Engineer: The site on YjbR, a putative bacterial cytoplasmic protein, mixes greasy and amide side chains on a helix, with acidic loop residues nearby. How does an antibody Fv cover the nonpolar parts while satisfying the polar ones?

The target sequence is MFFKIGGKIFMLSSELRGVPFINLKSDPQKSLLNQQIYPSIKPGYHMNKKHWISVYPGEEISEALLRDLINDSWNLVVDGLAKRDQKRLRPDSTVNQ

The starting Fv is VH: QVQLQESGPGLVKPSETLSLTCTVSGFSFNGYLLHWVRQAPGKGLEWLGVILGKEYETYNTPFTSRLTISVDTSKNQFSLKLSSVTAADTAVYYCARSKYGAIDHWGQGTLVTVSS VL: EIVLTQSPDFQSVTPKEKVTITCRASQSVISLLHWYQQKPDQSPKLLIKHAKTKESGIPSRFSGSGSGTDFTLTINSLEAEDAATYYCQQFIGYKATFGQGTKLEIK

The predicted pose of the binder on its target:
Amino acid sequence: MFFKIGGKIFMLSSELRGVPFINLKSDPQKSLLNQQIYPSIKPGYHMNKKHWISVYPGEEISEALLRDLINDSWNLVVDGLAKRDQKRLRPDSTVNQ
Amino acid sequence: QVQLQESGPGLVKPSETLSLTCTVSGFSFNGYLLHWVRQAPGKGLEWLGVILGKEYETYNTPFTSRLTISVDTSKNQFSLKLSSVTAADTAVYYCARSKYGAIDHWGQGTLVTVSS
Amino acid sequence: EIVLTQSPDFQSVTPKEKVTITCRASQSVISLLHWYQQKPDQSPKLLIKHAKTKESGIPSRFSGSGSGTDFTLTINSLEAEDAATYYCQQFIGYKATFGQGTKLEIK
């Protein structure tokens, strides 16, 4: 299942050998650090591995962490849109939930 | 087979820069987080910072203005520079590596004394 | 910053006894809590990773438990070589912290 903002994917949900996962866009530095901290975070499956991560089920993947990762992906994708689209999607601030 | 070994001067004068090097072997340098941890005599372990590859590092908050961690992948080394040292920086300094947040290999440690 | 508080700071123990050391985190570290043993004049040695998983080569008398903010290291039937200082450690949010340490001595 694909989730888009401004016509671009910011989250994708799928399955690998019966195990669910989501792909998210991530800053390359944060991506590498998260992969070294969280066993359930791996290089993006079938995505650019520098800019994408795969998040698998895991005890260490808290709801707060997952929300932050999804929000970061959304913001990274929106940052790549035309400025008029960015203003439409962020009318007051860069606050993202 | 995995080895980390600290090297550098054992004595540093106050206000100068403490500089240490860790030489690593037996593992792929860029596949692990690389840490510096210190221990003042008779005291506990204090985490200083971590590096992953050439571009990604994080420091313990009190040290952000004085500490630099860097890598030289061609030499299988990573380094610590701590500026403006005082007697409070006297400690055994360890280099170490981790995977998934757990530090699984430590160097032998090197004592650095800050004294006039 | 996540503060790890160990208890007790010091314990004098008799061989063969069960020893329990606790580590409390100022906020949840989920299961990302690790335990180390440090003998005098030696480097720390990883005992338990991710709260409960023993590192290879660690004797069966060592075990870890807990999640969230409350963690326990247990030495079941203490041996003389277990006299050491024990540290808990977390590495969530890109910054690690250690507990202050728990020193075990043999009576």

Analyst: Structures and binding effects alike are computed estimates, with no experimental test behind them. Numbering runs sequentially along each chain. At the start, the heavy chain gathers around target Q36, while the light chain meets the helix around target I37 and the loop bearing target E59 and E60.

Engineer: What does heavy Y100->F do in CDR-H3?

Analyst: It leaves predicted binding about the same. Like tyrosine, phenylalanine makes a backbone-to-backbone hydrogen bond with target Q36 and rests against target P39, and it also reaches target I37. The hydroxyl appears dispensable, but the starting design remains the incumbent.

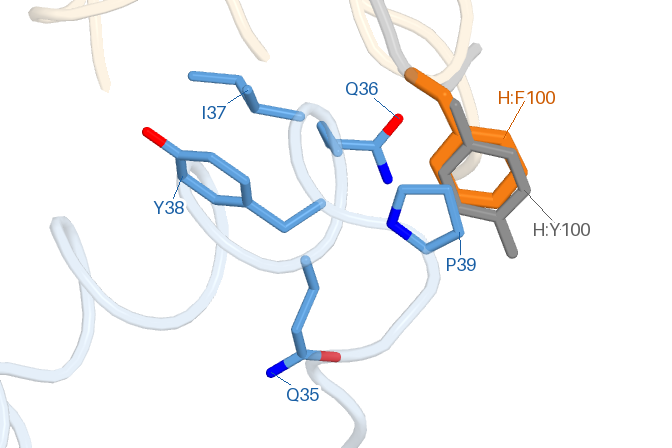
Heavy Y100->F is shown near target Q36, I37 and P39, with the old side chain gray, the new one orange and target residues blue. Only one of the repeated predictions is pictured each time, with dashes for its possible hydrogen bonds; the description keeps to bonds found in a majority of the models.

Engineer: And heavy Y100->T?

Analyst: That edit is disfavored by the calculation. The variant has no reliable modeled placement, so its contacts are unknown. A short, branched threonine probably cannot cover target P39 as either aromatic ring does.

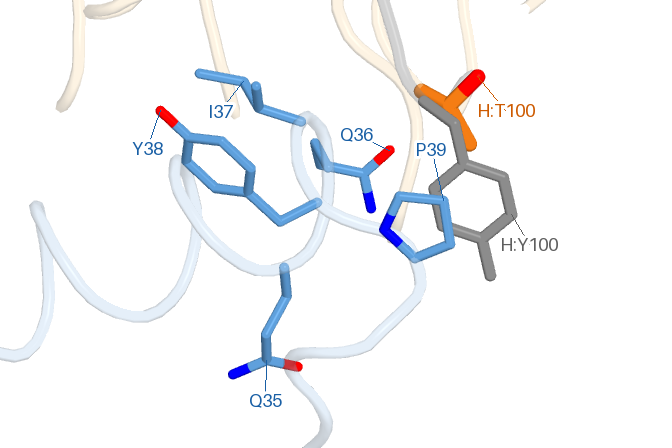
Heavy Y100->T is overlaid on the earlier design's pose beside target Q36 and P39.

Engineer: How does light F91->G fare in CDR-L3?

Analyst: It is predicted to impair binding. The phenylalanine lies against target I37, and the glycine variant's arrangement is uncertain. Removing the whole side chain may leave a hollow or loosen the loop.

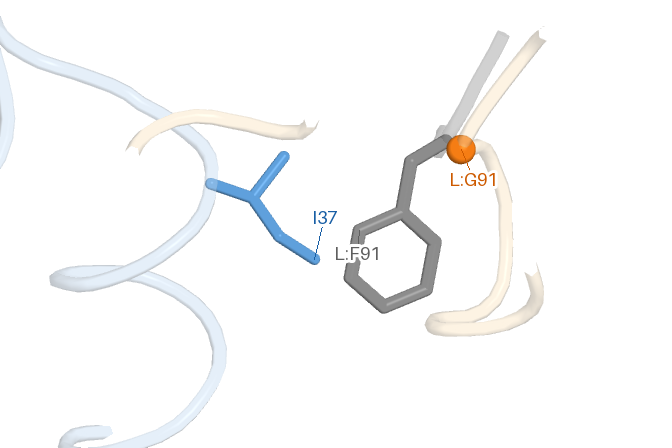
Light F91->G is shown with target I37.

Engineer: What about heavy L33->D in CDR-H1?

Analyst: It is expected to hurt. Leucine sits against target Q36, whereas the aspartate cannot be placed with confidence. A plausible cost is taking a charge out of water where a nonpolar side chain fits.

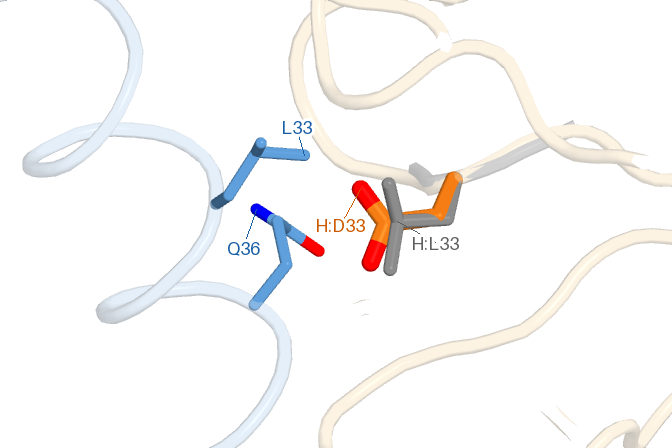
Heavy L33->D is overlaid on the earlier design's pose near target L33 and Q36.

Engineer: What happens with heavy Y100->G?

Analyst: It is inferior by the score, with no dependable bound structure. Glycine has the backbone atoms to bond with target Q36 but nothing to lay over target P39. Together with phenylalanine and threonine, this suggests that the ring matters.

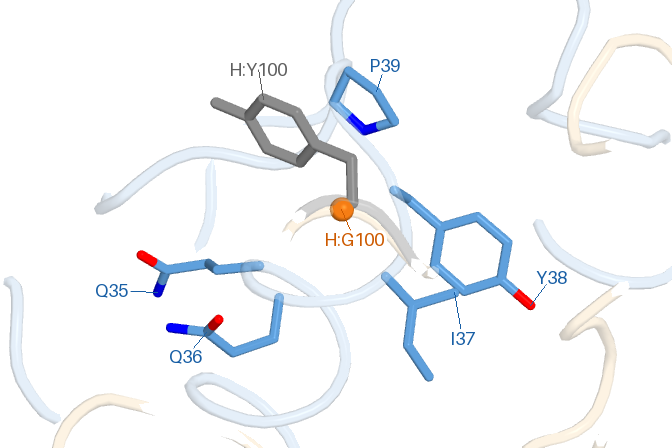
Heavy Y100->G appears alongside target Q35 through P39.

Engineer: And heavy Y56->L, in CDR-H2?

Analyst: The calculation disfavors it. The tyrosine only grazes target Q29 and the variant's position is unresolved, so the contacts do not explain the loss.

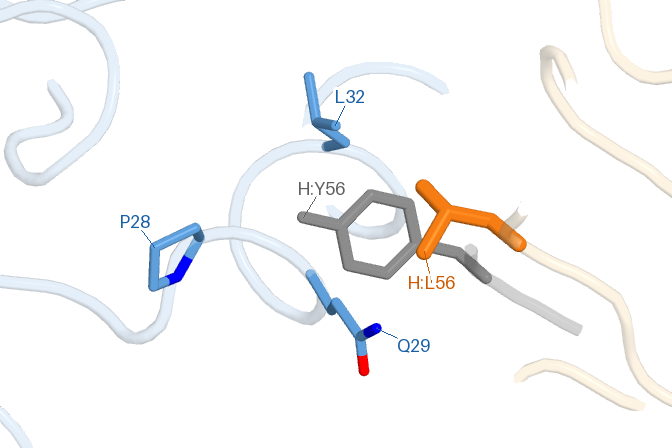
Heavy Y56->L is shown near target P28, Q29 and L32.

Engineer: What comes of heavy G101->E in CDR-H3?

Analyst: It is predicted to impair binding. The glycine shares a main-chain hydrogen bond with target Q36, and no trustworthy geometry emerges for glutamate. Such a close backbone approach may leave little room for a long, charged side chain.

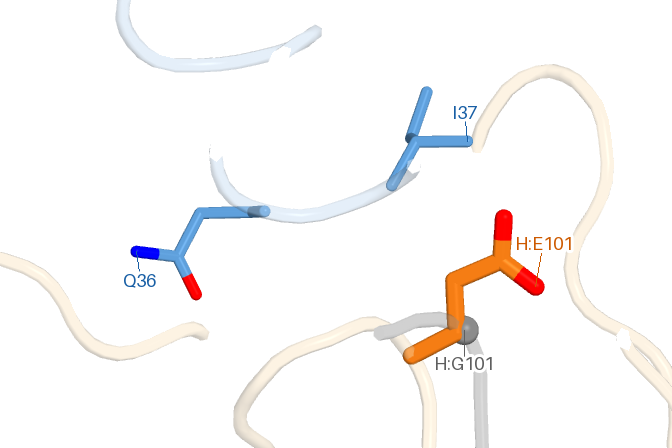
Heavy G101->E is shown beside target Q36 and I37.

Engineer: How does the pair heavy L33->F + heavy L52->T compare?

Analyst: It is inferior to the incumbent by the score. Both leucines touch target Q36, and heavy L52 in CDR-H2 also meets target L32. The new contacts are uncertain. Phenylalanine could crowd the helix, or threonine could give up nonpolar coverage, but this trial cannot separate them.

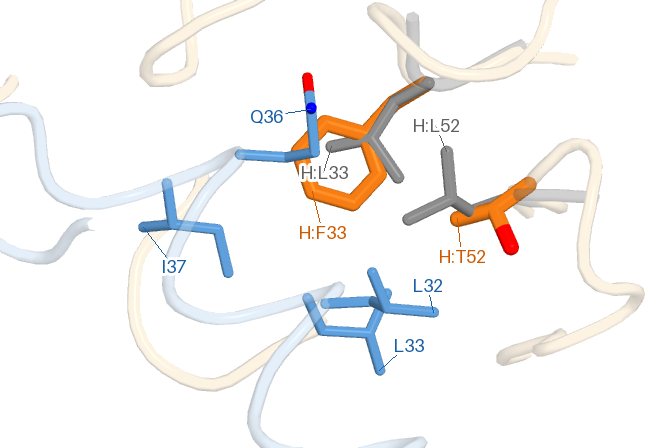
Heavy L33->F + heavy L52->T is overlaid on the earlier design's pose near target L32, L33, Q36 and I37.

Engineer: What about light Y94->I in CDR-L3?

Analyst: That is expected to hurt, so the starting design is still the incumbent. Tyrosine spreads across target K30, L33, N34 and I37 and hydrogen-bonds to target N34. The variant cannot be positioned reliably, but isoleucine lacks both the broad ring and the hydroxyl, and either loss could matter.

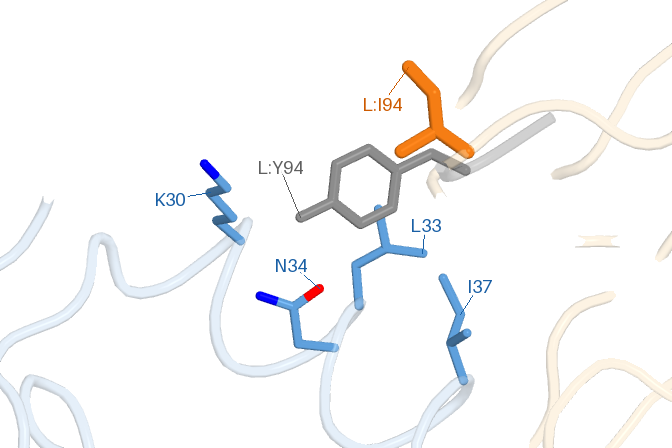
Light Y94->I is shown with target K30, L33, N34 and I37.

Engineer: What does light S31->I + light L32->M do in CDR-L1?

Analyst: The pair is favored by the calculation and becomes the incumbent. Where serine only skims target E59 and E60, isoleucine settles against them, perhaps along their methylene groups. Methionine keeps leucine's contact with target E60 and trades target Y38 for target I37. Elsewhere, packing is lost between light I30 and target E59, light F91 and target I37, and light Y94 and target N34. The new fit seems to outweigh those losses, though neither edit can be credited alone.

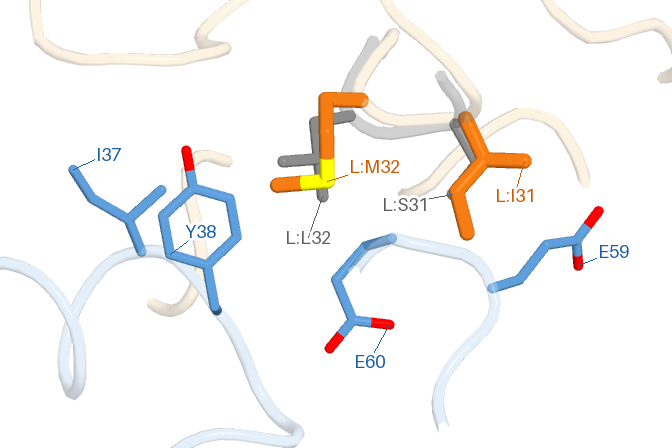
Light S31->I + light L32->M is shown with target I37, Y38, E59 and E60.

Engineer: On that background, what about heavy N30->L in CDR-H1?

Analyst: The calculation is essentially indifferent, and the edit is not kept. Neither side chain holds a steady contact with the target, which probably explains why polarity matters little here.

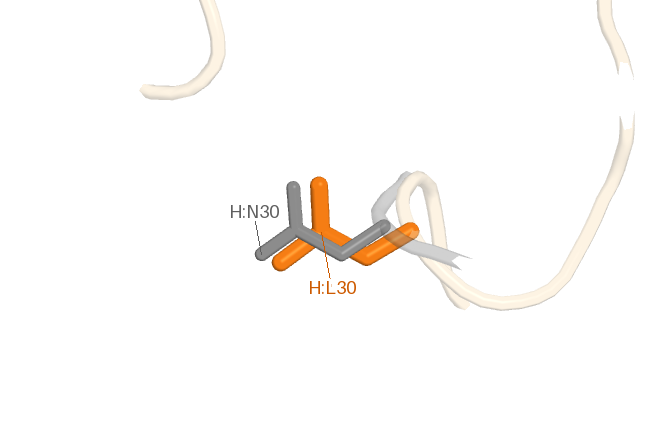
Heavy N30->L is shown with no target residue close enough to draw.

Engineer: And heavy L33->M?

Analyst: It is about level by the score, so leucine stays. In this incumbent, leucine touches target L33 and Q36, while methionine touches only target Q36. A flexible nonpolar side chain seems acceptable where aspartate is not.

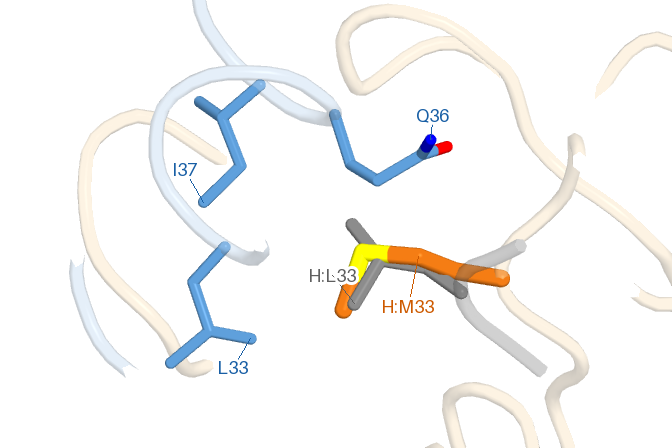
Heavy L33->M appears beside target L33, Q36 and I37.

Engineer: How does light I30->S fare in CDR-L1?

Analyst: It is predicted to improve binding and is carried forward. Isoleucine leans on target S62, whereas serine hydrogen-bonds to the backbone of target E59 and E60. A small polar group plausibly suits this loop's exposed peptide groups. Light F91 also regains target I37, while heavy G31 loses its backbone bond to target Q36.

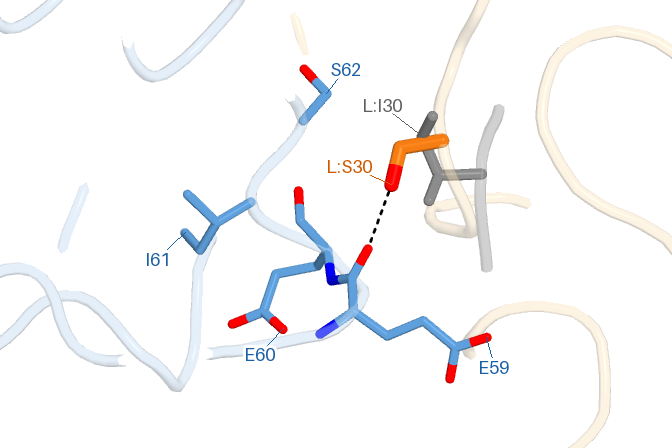
Light I30->S is shown near target E59, E60, I61 and S62.

Engineer: What about light F91->L?

Analyst: It is superior by the score and joins the incumbent. Yet leucine only brushes target I37, which phenylalanine presses against, and heavy L33 loses its contact with target L33. The contacts do not explain the gain. Since glycine is disfavored here on the starting background, some nonpolar bulk may be needed to support the loop.

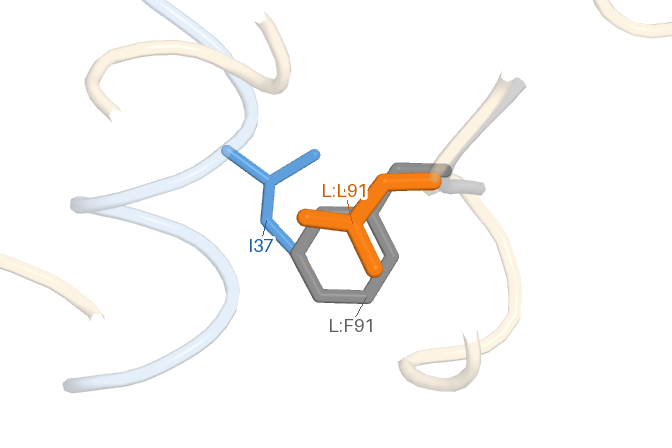
Light F91->L is shown with target I37.

Engineer: And heavy G31->S in CDR-H1?

Analyst: Predicted binding is about unchanged, and glycine stays. The backbone hydrogen bond to target Q36, present again in the incumbent's model, persists with serine. The added side chain apparently contributes little.

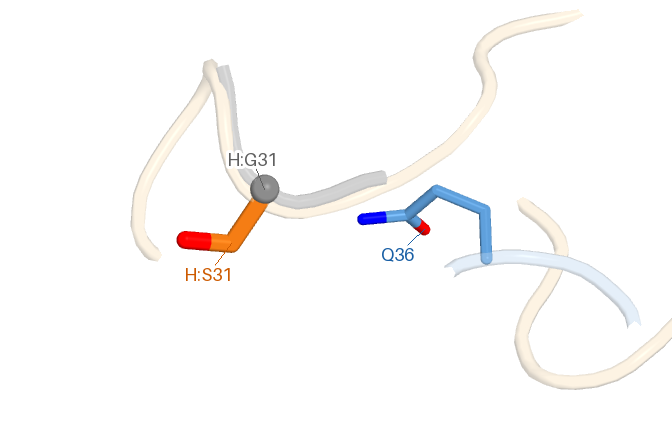
Heavy G31->S is shown beside target Q36.

Engineer: Which design comes out best overall?

Analyst: The one carrying light I30->S + light S31->I + light L32->M + light F91->L. It is predicted to bind far better than the start, with moderate confidence in the modeled interface.

Its sequence is VH: QVQLQESGPGLVKPSETLSLTCTVSGFSFNGYLLHWVRQAPGKGLEWLGVILGKEYETYNTPFTSRLTISVDTSKNQFSLKLSSVTAADTAVYYCARSKYGAIDHWGQGTLVTVSS VL: EIVLTQSPDFQSVTPKEKVTITCRASQSVSIMLHWYQQKPDQSPKLLIKHAKTKESGIPSRFSGSGSGTDFTLTINSLEAEDAATYYCQQLIGYKATFGQGTKLEIK

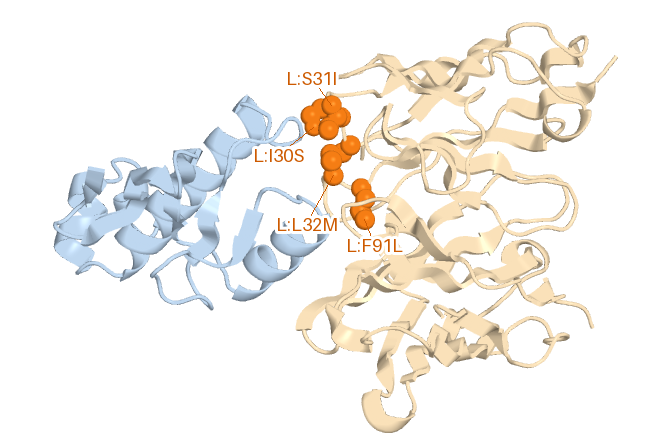
The final complex is shown with the target pale blue, the binder pale orange and side chains that differ from the start as orange spheres.

Engineer: What does this target want from a binder, then?

Analyst: At the helix, the predictions favor backbone hydrogen bonds to target Q36 from heavy G31 and heavy Y100, flanked by nonpolar heavy L33 and L52. Heavy position 100 does best with an aromatic ring over target P39, and heavy position 33 accepts leucine or methionine. Light Y94 is worth keeping for its helix coverage and bond to target N34. So are heavy G101 and heavy Y56, the latter meeting target L33 in the final model.

At the acidic loop, they favor a small hydrogen-bonding side chain at light position 30, beside the nonpolar pair light I31 and M32. The final model also has a salt bridge from light K52 to target E59 and backbone hydrogen bonds from heavy E55 to target Q29 and light I92 to target Y38, though no trial tests these. At light position 91, leucine is preferred to phenylalanine.

The predictions argue against acidic residues at heavy positions 33 and 101, the combination heavy L33->F + heavy L52->T, glycine at light position 91, and giving up the rings of heavy Y56, heavy Y100 or light Y94.